Substitutions in a minibinder for an R3H domain-containing protein

The surface this binder covers, on an R3H domain-containing protein from a Chloroflexota bacterium, spans several helices, strand segments and nearby loops, and mixes nonpolar side chains with charged ones. The binder is a helical chain of 72 residues.

Target: MKSEKALPFAAPEPAAAGKAAKGNGPKNILPFGINRVRLEESISRMRLPVNVVSDLKEADLLMTSKSHYRRESQVLRDAELKGIPIYVVRSDKTSQMEQALANIYRVEEHSDSVALALMETEKAIEEIKRSGQMVELSPQNAFIRRLQHQLAEKYNLVTRSTGKAPRRRVRILAGDGEARR

Starting binder: MKKTYSEEEIQSLLRKFYRLYRKGKGDSDSDDFVLFLFLLLVAIKRGNRSLVFRLISILERMVEKEEEEEEE

Here is the predicted structure of the unmutated complex.
Amino acid sequence: MKSEKALPFAAPEPAAAGKAAKGNGPKNILPFGINRVRLEESISRMRLPVNVVSDLKEADLLMTSKSHYRRESQVLRDAELKGIPIYVVRSDKTSQMEQALANIYRVEEHSDSVALALMETEKAIEEIKRSGQMVELSPQNAFIRRLQHQLAEKYNLVTRSTGKAPRRRVRILAGDGEARR
Amino acid sequence: MKKTYSEEEIQSLLRKFYRLYRKGKGDSDSDDFVLFLFLLLVAIKRGNRSLVFRLISILERMVEKEEEEEEE
């Protein structure tokens, strides 16, 4: 019995949260054409376990501005060739930089819930194939619902989002009789 | 339906994805594309094979839809 669904962070030690974040998500951010000091201040203010680096070899992520991205400098080409993600911020303002960091960290923090949502979707697709009955999935945010729509579409099933946030969720339709027309 | 992806297949899909992102899909809608790429990288580093497979399947579908639209 190995449970990929059981992550008991609530149990014994507060330091477990730091260990659980180890090895996941970007640890090293390379700023290119954006204010390094402002980035470092934002990371510190948000208390993120992230380092600012100066060398692409050390970088897990490159963060740059829209104008520098369009210039297609050698650093950006090298990052693309190495498969290093490039995050393009709209501006060098603190608020935009902190929004970018929040978006990045939120993905790492919630990756387990995304995995569970996609597992639920796959099980629903299998159930529809057996029973022919529509299935309604658990409420999810817009990003997760987009992934759920794409996954069901790959299996040639029709979907729709229904309800209002925060209870908006995907409904996978049974395709009642459309294959028989 | 494919059950596994080779490393070369994944790299090819990623190159196509970057090309789509580069063609100016990097405005307001690009936040979802970057977040998707980040989610994939997190899943790979965590060794979550089932999540990686599902995300690559979704990536493949996105690339296929864009290539079909270009032929139209």

All structures and binding outcomes here are computational estimates, and none has been measured. Each step makes substitutions in the incumbent, the best design so far, and is compared with it.

What happens when binder Asp32 goes to Tyr? Predicted binding is reduced. In the second helix, Asp32 lies against target Phe143 and forms a salt bridge with target Arg146. Tyrosine gives up that charge and adds bulk, either of which may hurt, though the variant cannot be placed reliably enough to tell. Asp32 stays.

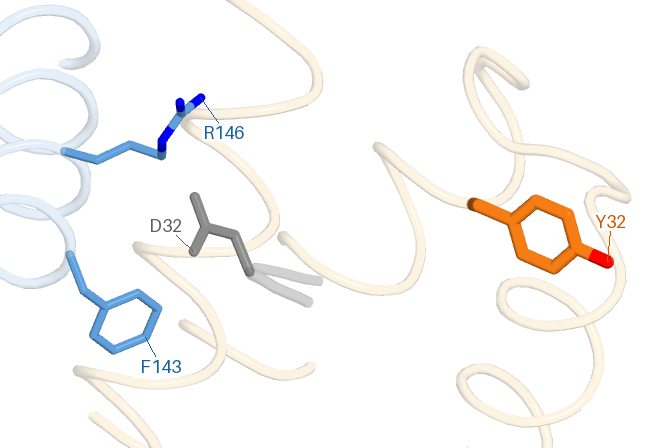
Asp32 to Tyr, laid onto the earlier pose near target Phe143 and Arg146, with the old side chain gray, the new one orange and target residues blue. Each close-up shows one of several predicted models, with close polar atoms joined by dashes; a bond that most other predictions lack is treated as absent in the text.

How does Leu51 to Ala fare in the binder's third helix? The modelled interface deteriorates sharply. Leu51 rests on target Ala115, and a lone methyl group probably cannot fill the same space, although the variant has no dependable binding position to inspect. Leucine is retained.

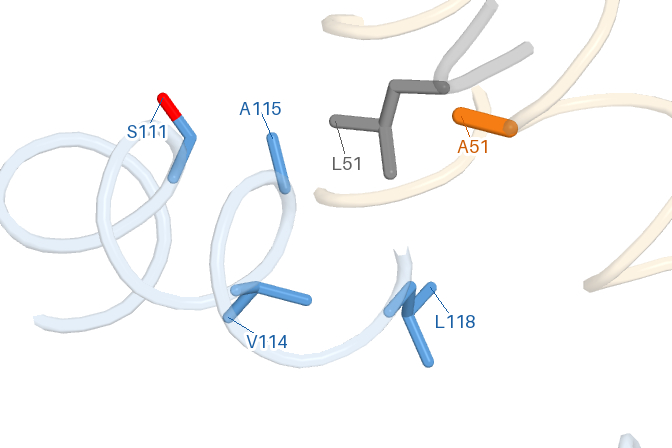
Leu51 to Ala, laid onto the earlier pose beside target Val114, Ala115 and Leu118.

What about Arg22 to His together with Lys45 to Arg? Predicted binding is essentially unchanged. The binder moves, and position 22, in the first helix, trades salt bridges with target Glu72 and Glu80 for a hydrogen bond to target Tyr69. Position 45, in the second, leaves target Asp60 and hydrogen-bonds to the backbone of target Asn24 and Gly25, near the like charge of target Lys27. Gains and losses may cancel, and neither substitution is adopted.

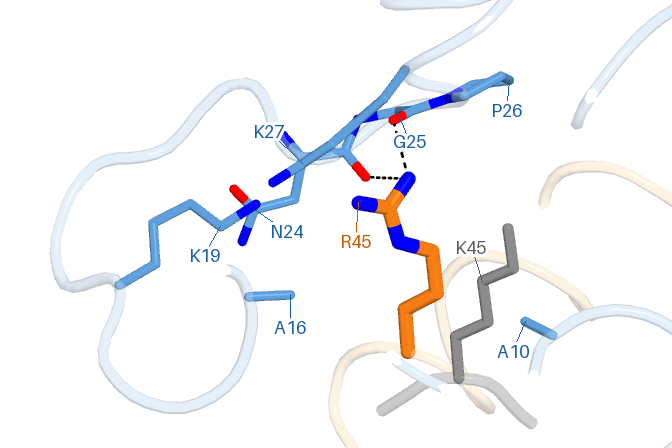
Lys45 to Arg, with target Asn24, Gly25 and Lys27.

What follows from Leu39 to Lys? The variant is expected to be a far weaker binder. From the second helix, Leu39 nestles among target Val107, Ser111, Val114 and Phe143. No trustworthy arrangement emerges for lysine, but burying a charge in such largely nonpolar surroundings is a likely cost. Leu39 remains.

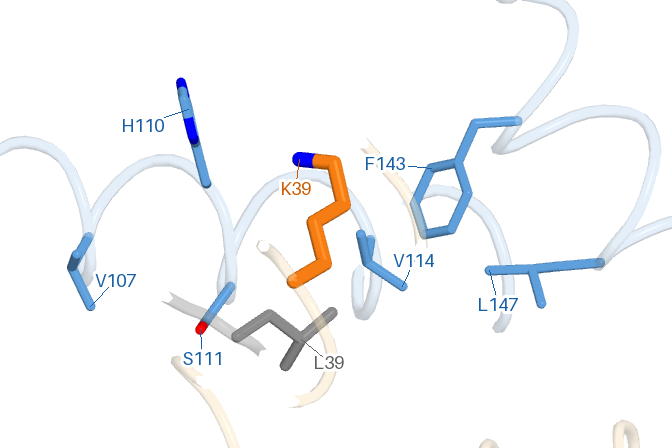
Leu39 to Lys, with target Val107, Ser111, Val114 and Phe143.

And Arg54 to Ile, in the third helix? The modelled interface improves. Arginine lies along target Leu118 and Met119 and pairs with target Glu122. Isoleucine forfeits the salt bridge but still touches Leu118 and Glu122 and reaches target Leu151, suggesting that nonpolar packing is worth more here. As the binder resettles, its Tyr21 meets target Tyr69 and Val88, while its Phe36 leaves target Phe143 and its Val42 leaves target Glu108. This design becomes the incumbent.

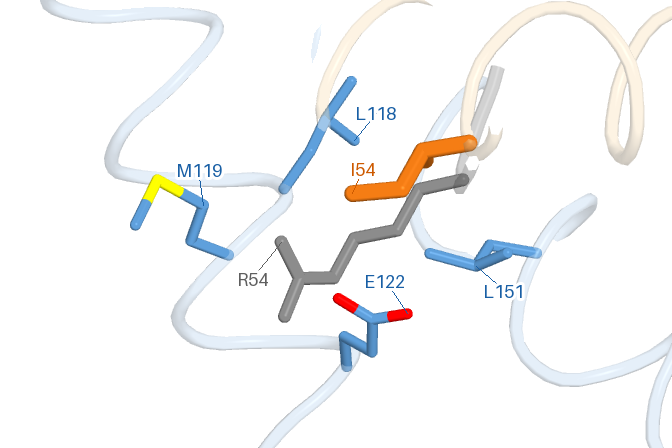
Arg54 to Ile, with target Leu118, Met119, Glu122 and Leu151.

Where does Phe36 to Arg, paired with Asn48 to His, lead? Predicted binding falls. Like the phenylalanine, Arg36 touches target Leu147, and it adds a hydrogen bond to target Gln150, but its charge sits close to target Arg146. His48, in a binder loop, finds a hydrogen bond to target Asp112. The binder shifts, and its Glu60 loses a salt bridge to target Lys154. Repulsion is a plausible cause, though the substitutions are not separated, and both are dropped.

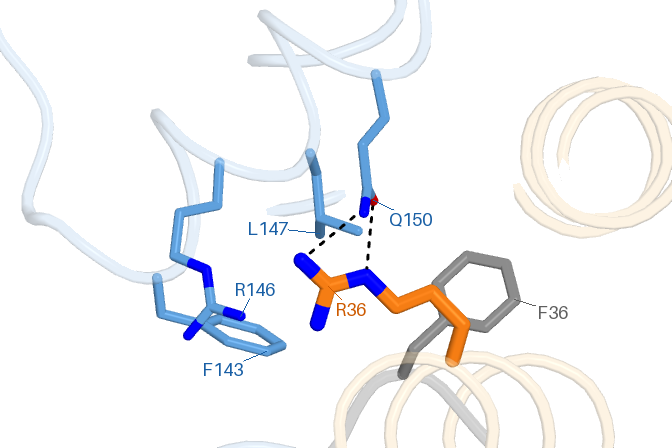
Phe36 to Arg, with target Phe143, Arg146, Leu147 and Gln150.

What do Phe38 to Asn and Arg49 to Leu do together? A weaker binder is expected. Phe38, in the second helix, spreads across target Pro26, Leu61, Pro85, Ile104 and Val107, whereas asparagine keeps only Val107 in a displaced complex. Position 49 makes no lasting contact either way, so the likelier cause is a small polar group left in a nonpolar pocket. The incumbent stands.

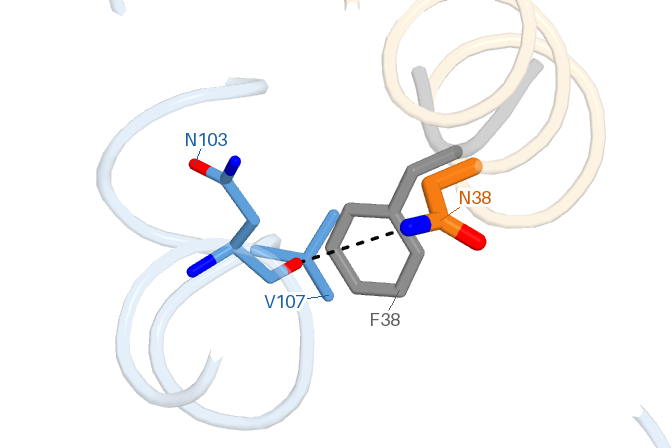
Phe38 to Asn near target Asn103 and Val107, with the old binder laid onto the new pose.

How do Gln11 to Leu and Leu35 to Met compare with the incumbent? The modelled interface deteriorates. Position 11, in the first helix, has no steady partner before or after. Met35, in the second, keeps leucine's contacts with target Val107 and Phe143 but loses target Asn103. The binder also moves, taking its Tyr21 off target Tyr69 and Val88. Neither substitution can be blamed alone, and the pair is set aside.

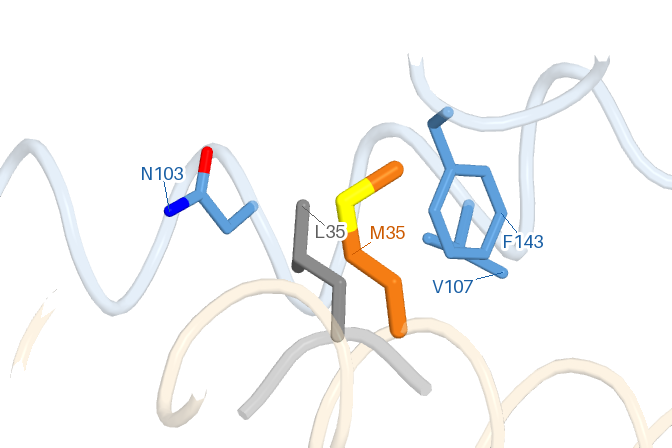
Leu35 to Met, with target Asn103, Val107 and Phe143.

What comes of Ser57 to Leu, in the third helix? Predicted binding is improved. Serine only grazes target Lys154, while leucine lies against both that residue and target Leu151. The larger nonpolar group probably fills unused space beside the binder's Ile54. Binder Phe36 also regains target Phe143, and Leu57 joins the incumbent.

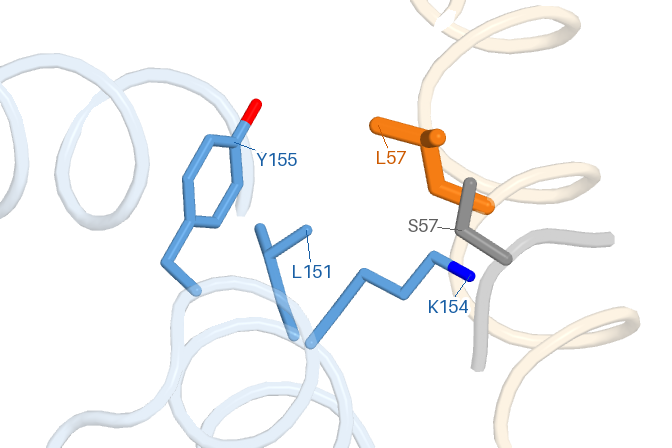
Ser57 to Leu, with target Leu151, Lys154 and Tyr155.

What is the effect of Tyr18 to Arg with Asp29 to Asn? Predicted binding stays about level. Tyr18, in the first helix, touches target Glu80, Pro85 and Ile86 and hydrogen-bonds to the backbone of target Ile84 and Ile86; arginine keeps only Glu80. Asn29, in the second helix, loses aspartate's salt bridge with target Arg146. The contacts do not explain why these losses cost so little. Neither substitution is kept.

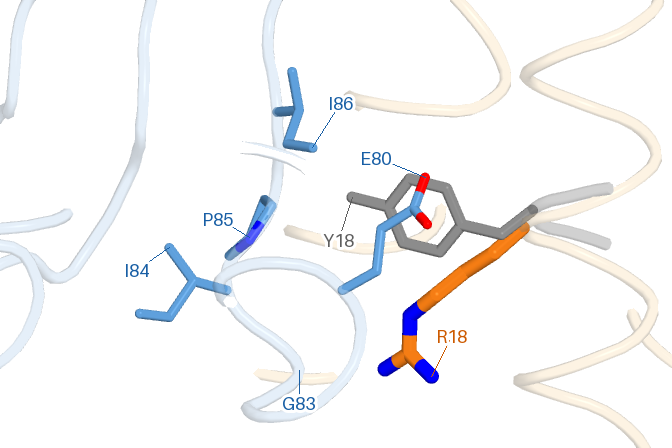
Tyr18 to Arg, with target Glu80, Ile84, Pro85 and Ile86.

Suppose Phe38 goes to Leu and Lys45 to Arg? The result is expected to be a stronger binder. Leu38 keeps the ring's contacts with target Leu61, Ile104 and Val107 and also touches target Pro85. Unlike asparagine, it preserves the pocket's nonpolar character. Arg45 keeps the salt bridge to target Asp60, leans on target Asn24 and hydrogen-bonds to the backbone of target Gly25. Either could supply the gain, and both are carried forward.

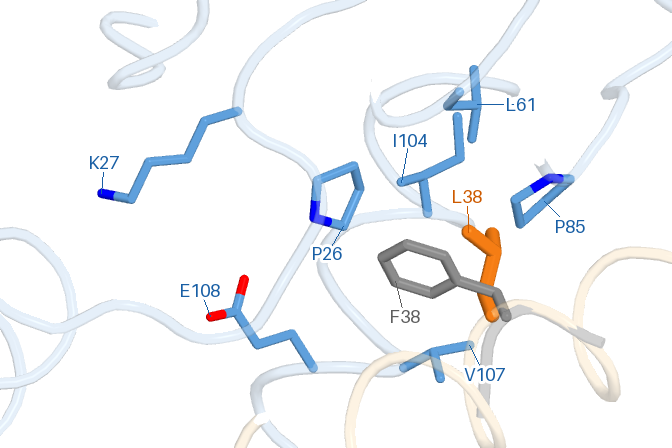
Phe38 to Leu, with target Leu61, Pro85, Ile104 and Val107.

How does the second helix take Val34 to Gly with Leu35 to Met? The modelled interface improves. Glycine only brushes target Ile86 and Tyr87, where valine sat, and Met35 matches leucine's contacts with target Asn103, Val107 and Phe143. Binder Tyr21 gains a hydrogen bond to the backbone of Ile86, although binder Arg45 lets go of target Asp60. Removing valine may allow a closer fit. However, Met35 appeared earlier with a different partner and background, so credit cannot be assigned. Both enter the incumbent.

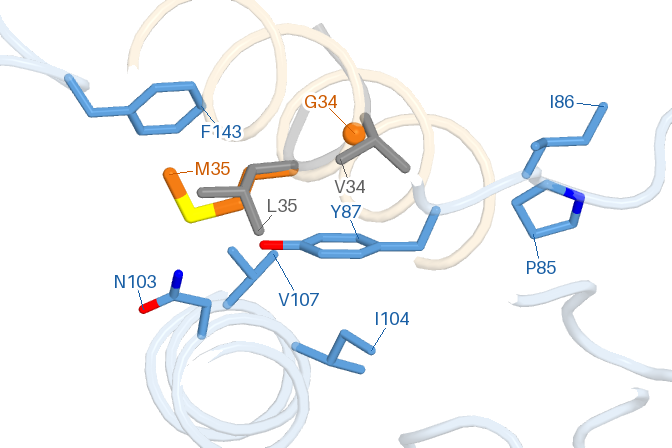
Val34 to Gly and Leu35 to Met, with target Ile86, Tyr87, Asn103, Val107 and Phe143.

What does Asp31 to Asn do in the same helix? Predicted binding is reduced. Aspartate hydrogen-bonds to target Tyr87 and forms a salt bridge with target Arg90, while asparagine merely touches Tyr87. The side chains are nearly the same size, which points to the negative charge as the useful feature. Asp31 is retained.

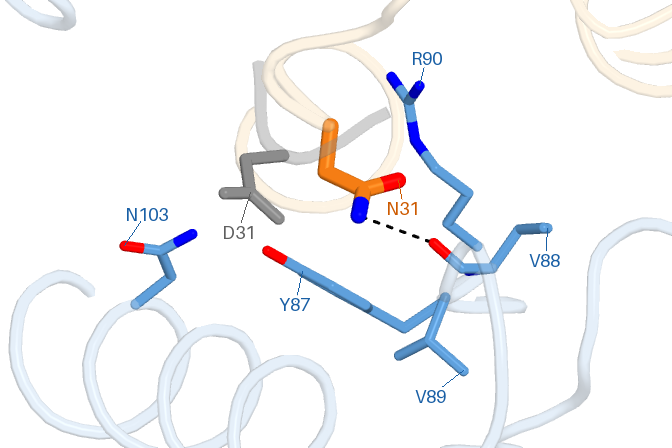
Asp31 to Asn, with target Tyr87 and Arg90.

And Arg46 to Lys, farther along that helix? Predicted binding is practically the same. Both residues hydrogen-bond to target Ser111 and form a salt bridge with target Asp112, so either long, positive side chain seems adequate. The incumbent keeps arginine.

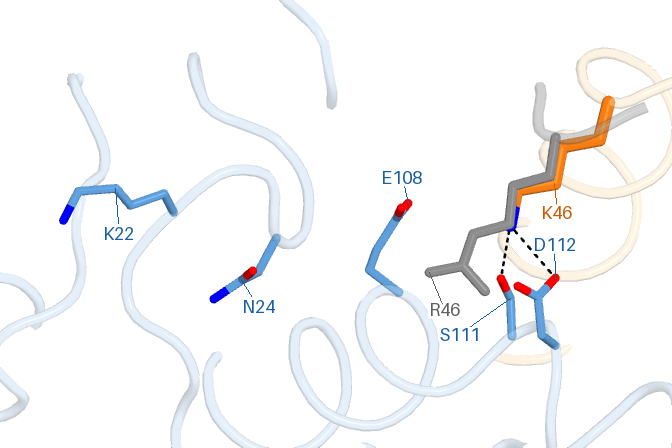
Arg46 to Lys, with target Ser111 and Asp112.

What happens with Leu38 to Asn and Leu41 to Gln? The modelled interface deteriorates. Leu38 touches target Leu61, Pro85 and Ile104, and neighboring Leu41 also covers Pro85. In a shifted complex, Asn38 instead hydrogen-bonds to target Lys27 and the Ile104 backbone, and Gln41 to the backbone of target Asp60. Binder Tyr21 loses its hydrogen bonds to target Ile86 and Val88. The new polar contacts apparently do not make up for these losses, and both leucines stay.

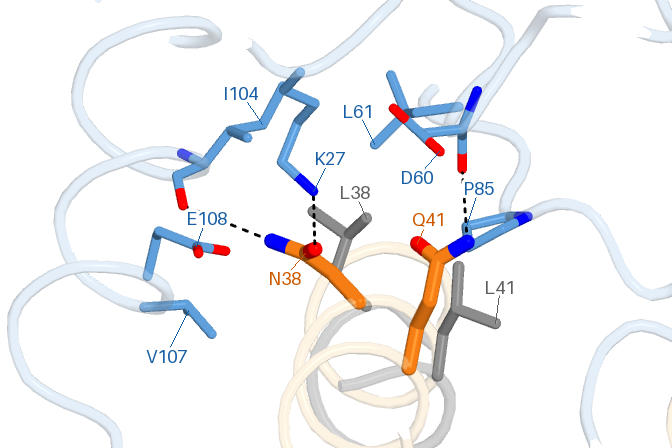
Leu38 to Asn and Leu41 to Gln, with target Lys27, Asp60, Leu61, Pro85 and Ile104.

What if Leu41 to Gln comes with Ile58 to Val? This variant is expected to be a weaker binder. Gln41 still touches target Pro85. In the third helix, the shorter Val58 keeps target Gln150 and Leu151 but no longer reaches target Leu118 and Leu147. A gap there could explain the result, but so could the polarity of Gln41, which has now appeared in two unfavorable pairs. Neither is adopted.

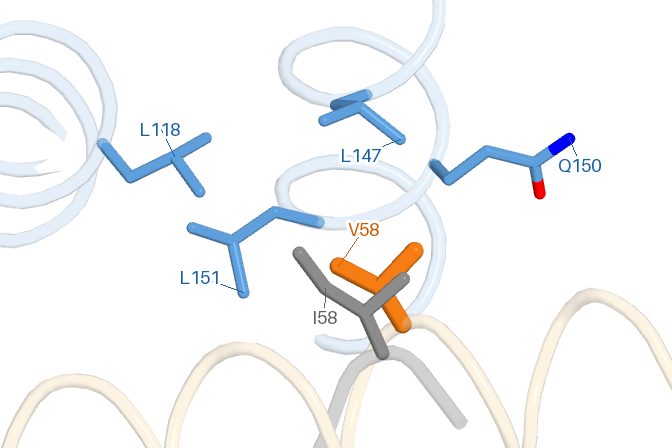
Ile58 to Val, with target Leu118, Leu147, Gln150 and Leu151.

The best design overall combines Val34 to Gly, Leu35 to Met, Phe38 to Leu, Lys45 to Arg, Arg54 to Ile and Ser57 to Leu. Its interface is modelled with confidence, and its predicted binding is far better than that of the starting design.

Final binder: MKKTYSEEEIQSLLRKFYRLYRKGKGDSDSDDFGMFLLLLLVAIRRGNRSLVFILILILERMVEKEEEEEEE

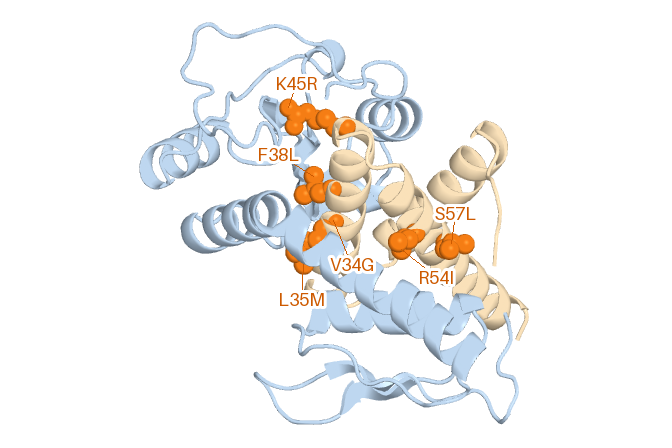
The whole final complex, with the target pale blue, the binder pale orange and the side chains that differ from the start as orange spheres.

So what does this target want? The predictions favor substantial nonpolar side chains on two binder helices. On the second, Leu38 and Leu41 cover the patch around target Pro85, and Leu39 sits against target Ser111 and Val114. On the third, Leu51 meets target Ala115, while Ile54, Leu57 and Ile58 cover the area around target Leu118 and Leu151. Gly34, Met35 and Arg45 are favored only in the combinations tried.

Around this core, the predictions favor acidic binder residues at 31 and 32, facing target Arg90 and Arg146, and accept either arginine or lysine at 46, facing target Asp112. They argue most strongly against shrinking Leu51 or putting lysine at 39, and also against removing the charge at 31 or 32. On the less direct evidence of paired substitutions, they discourage polar residues at 38 and 41, arginine at 36 and a shorter side chain at 58.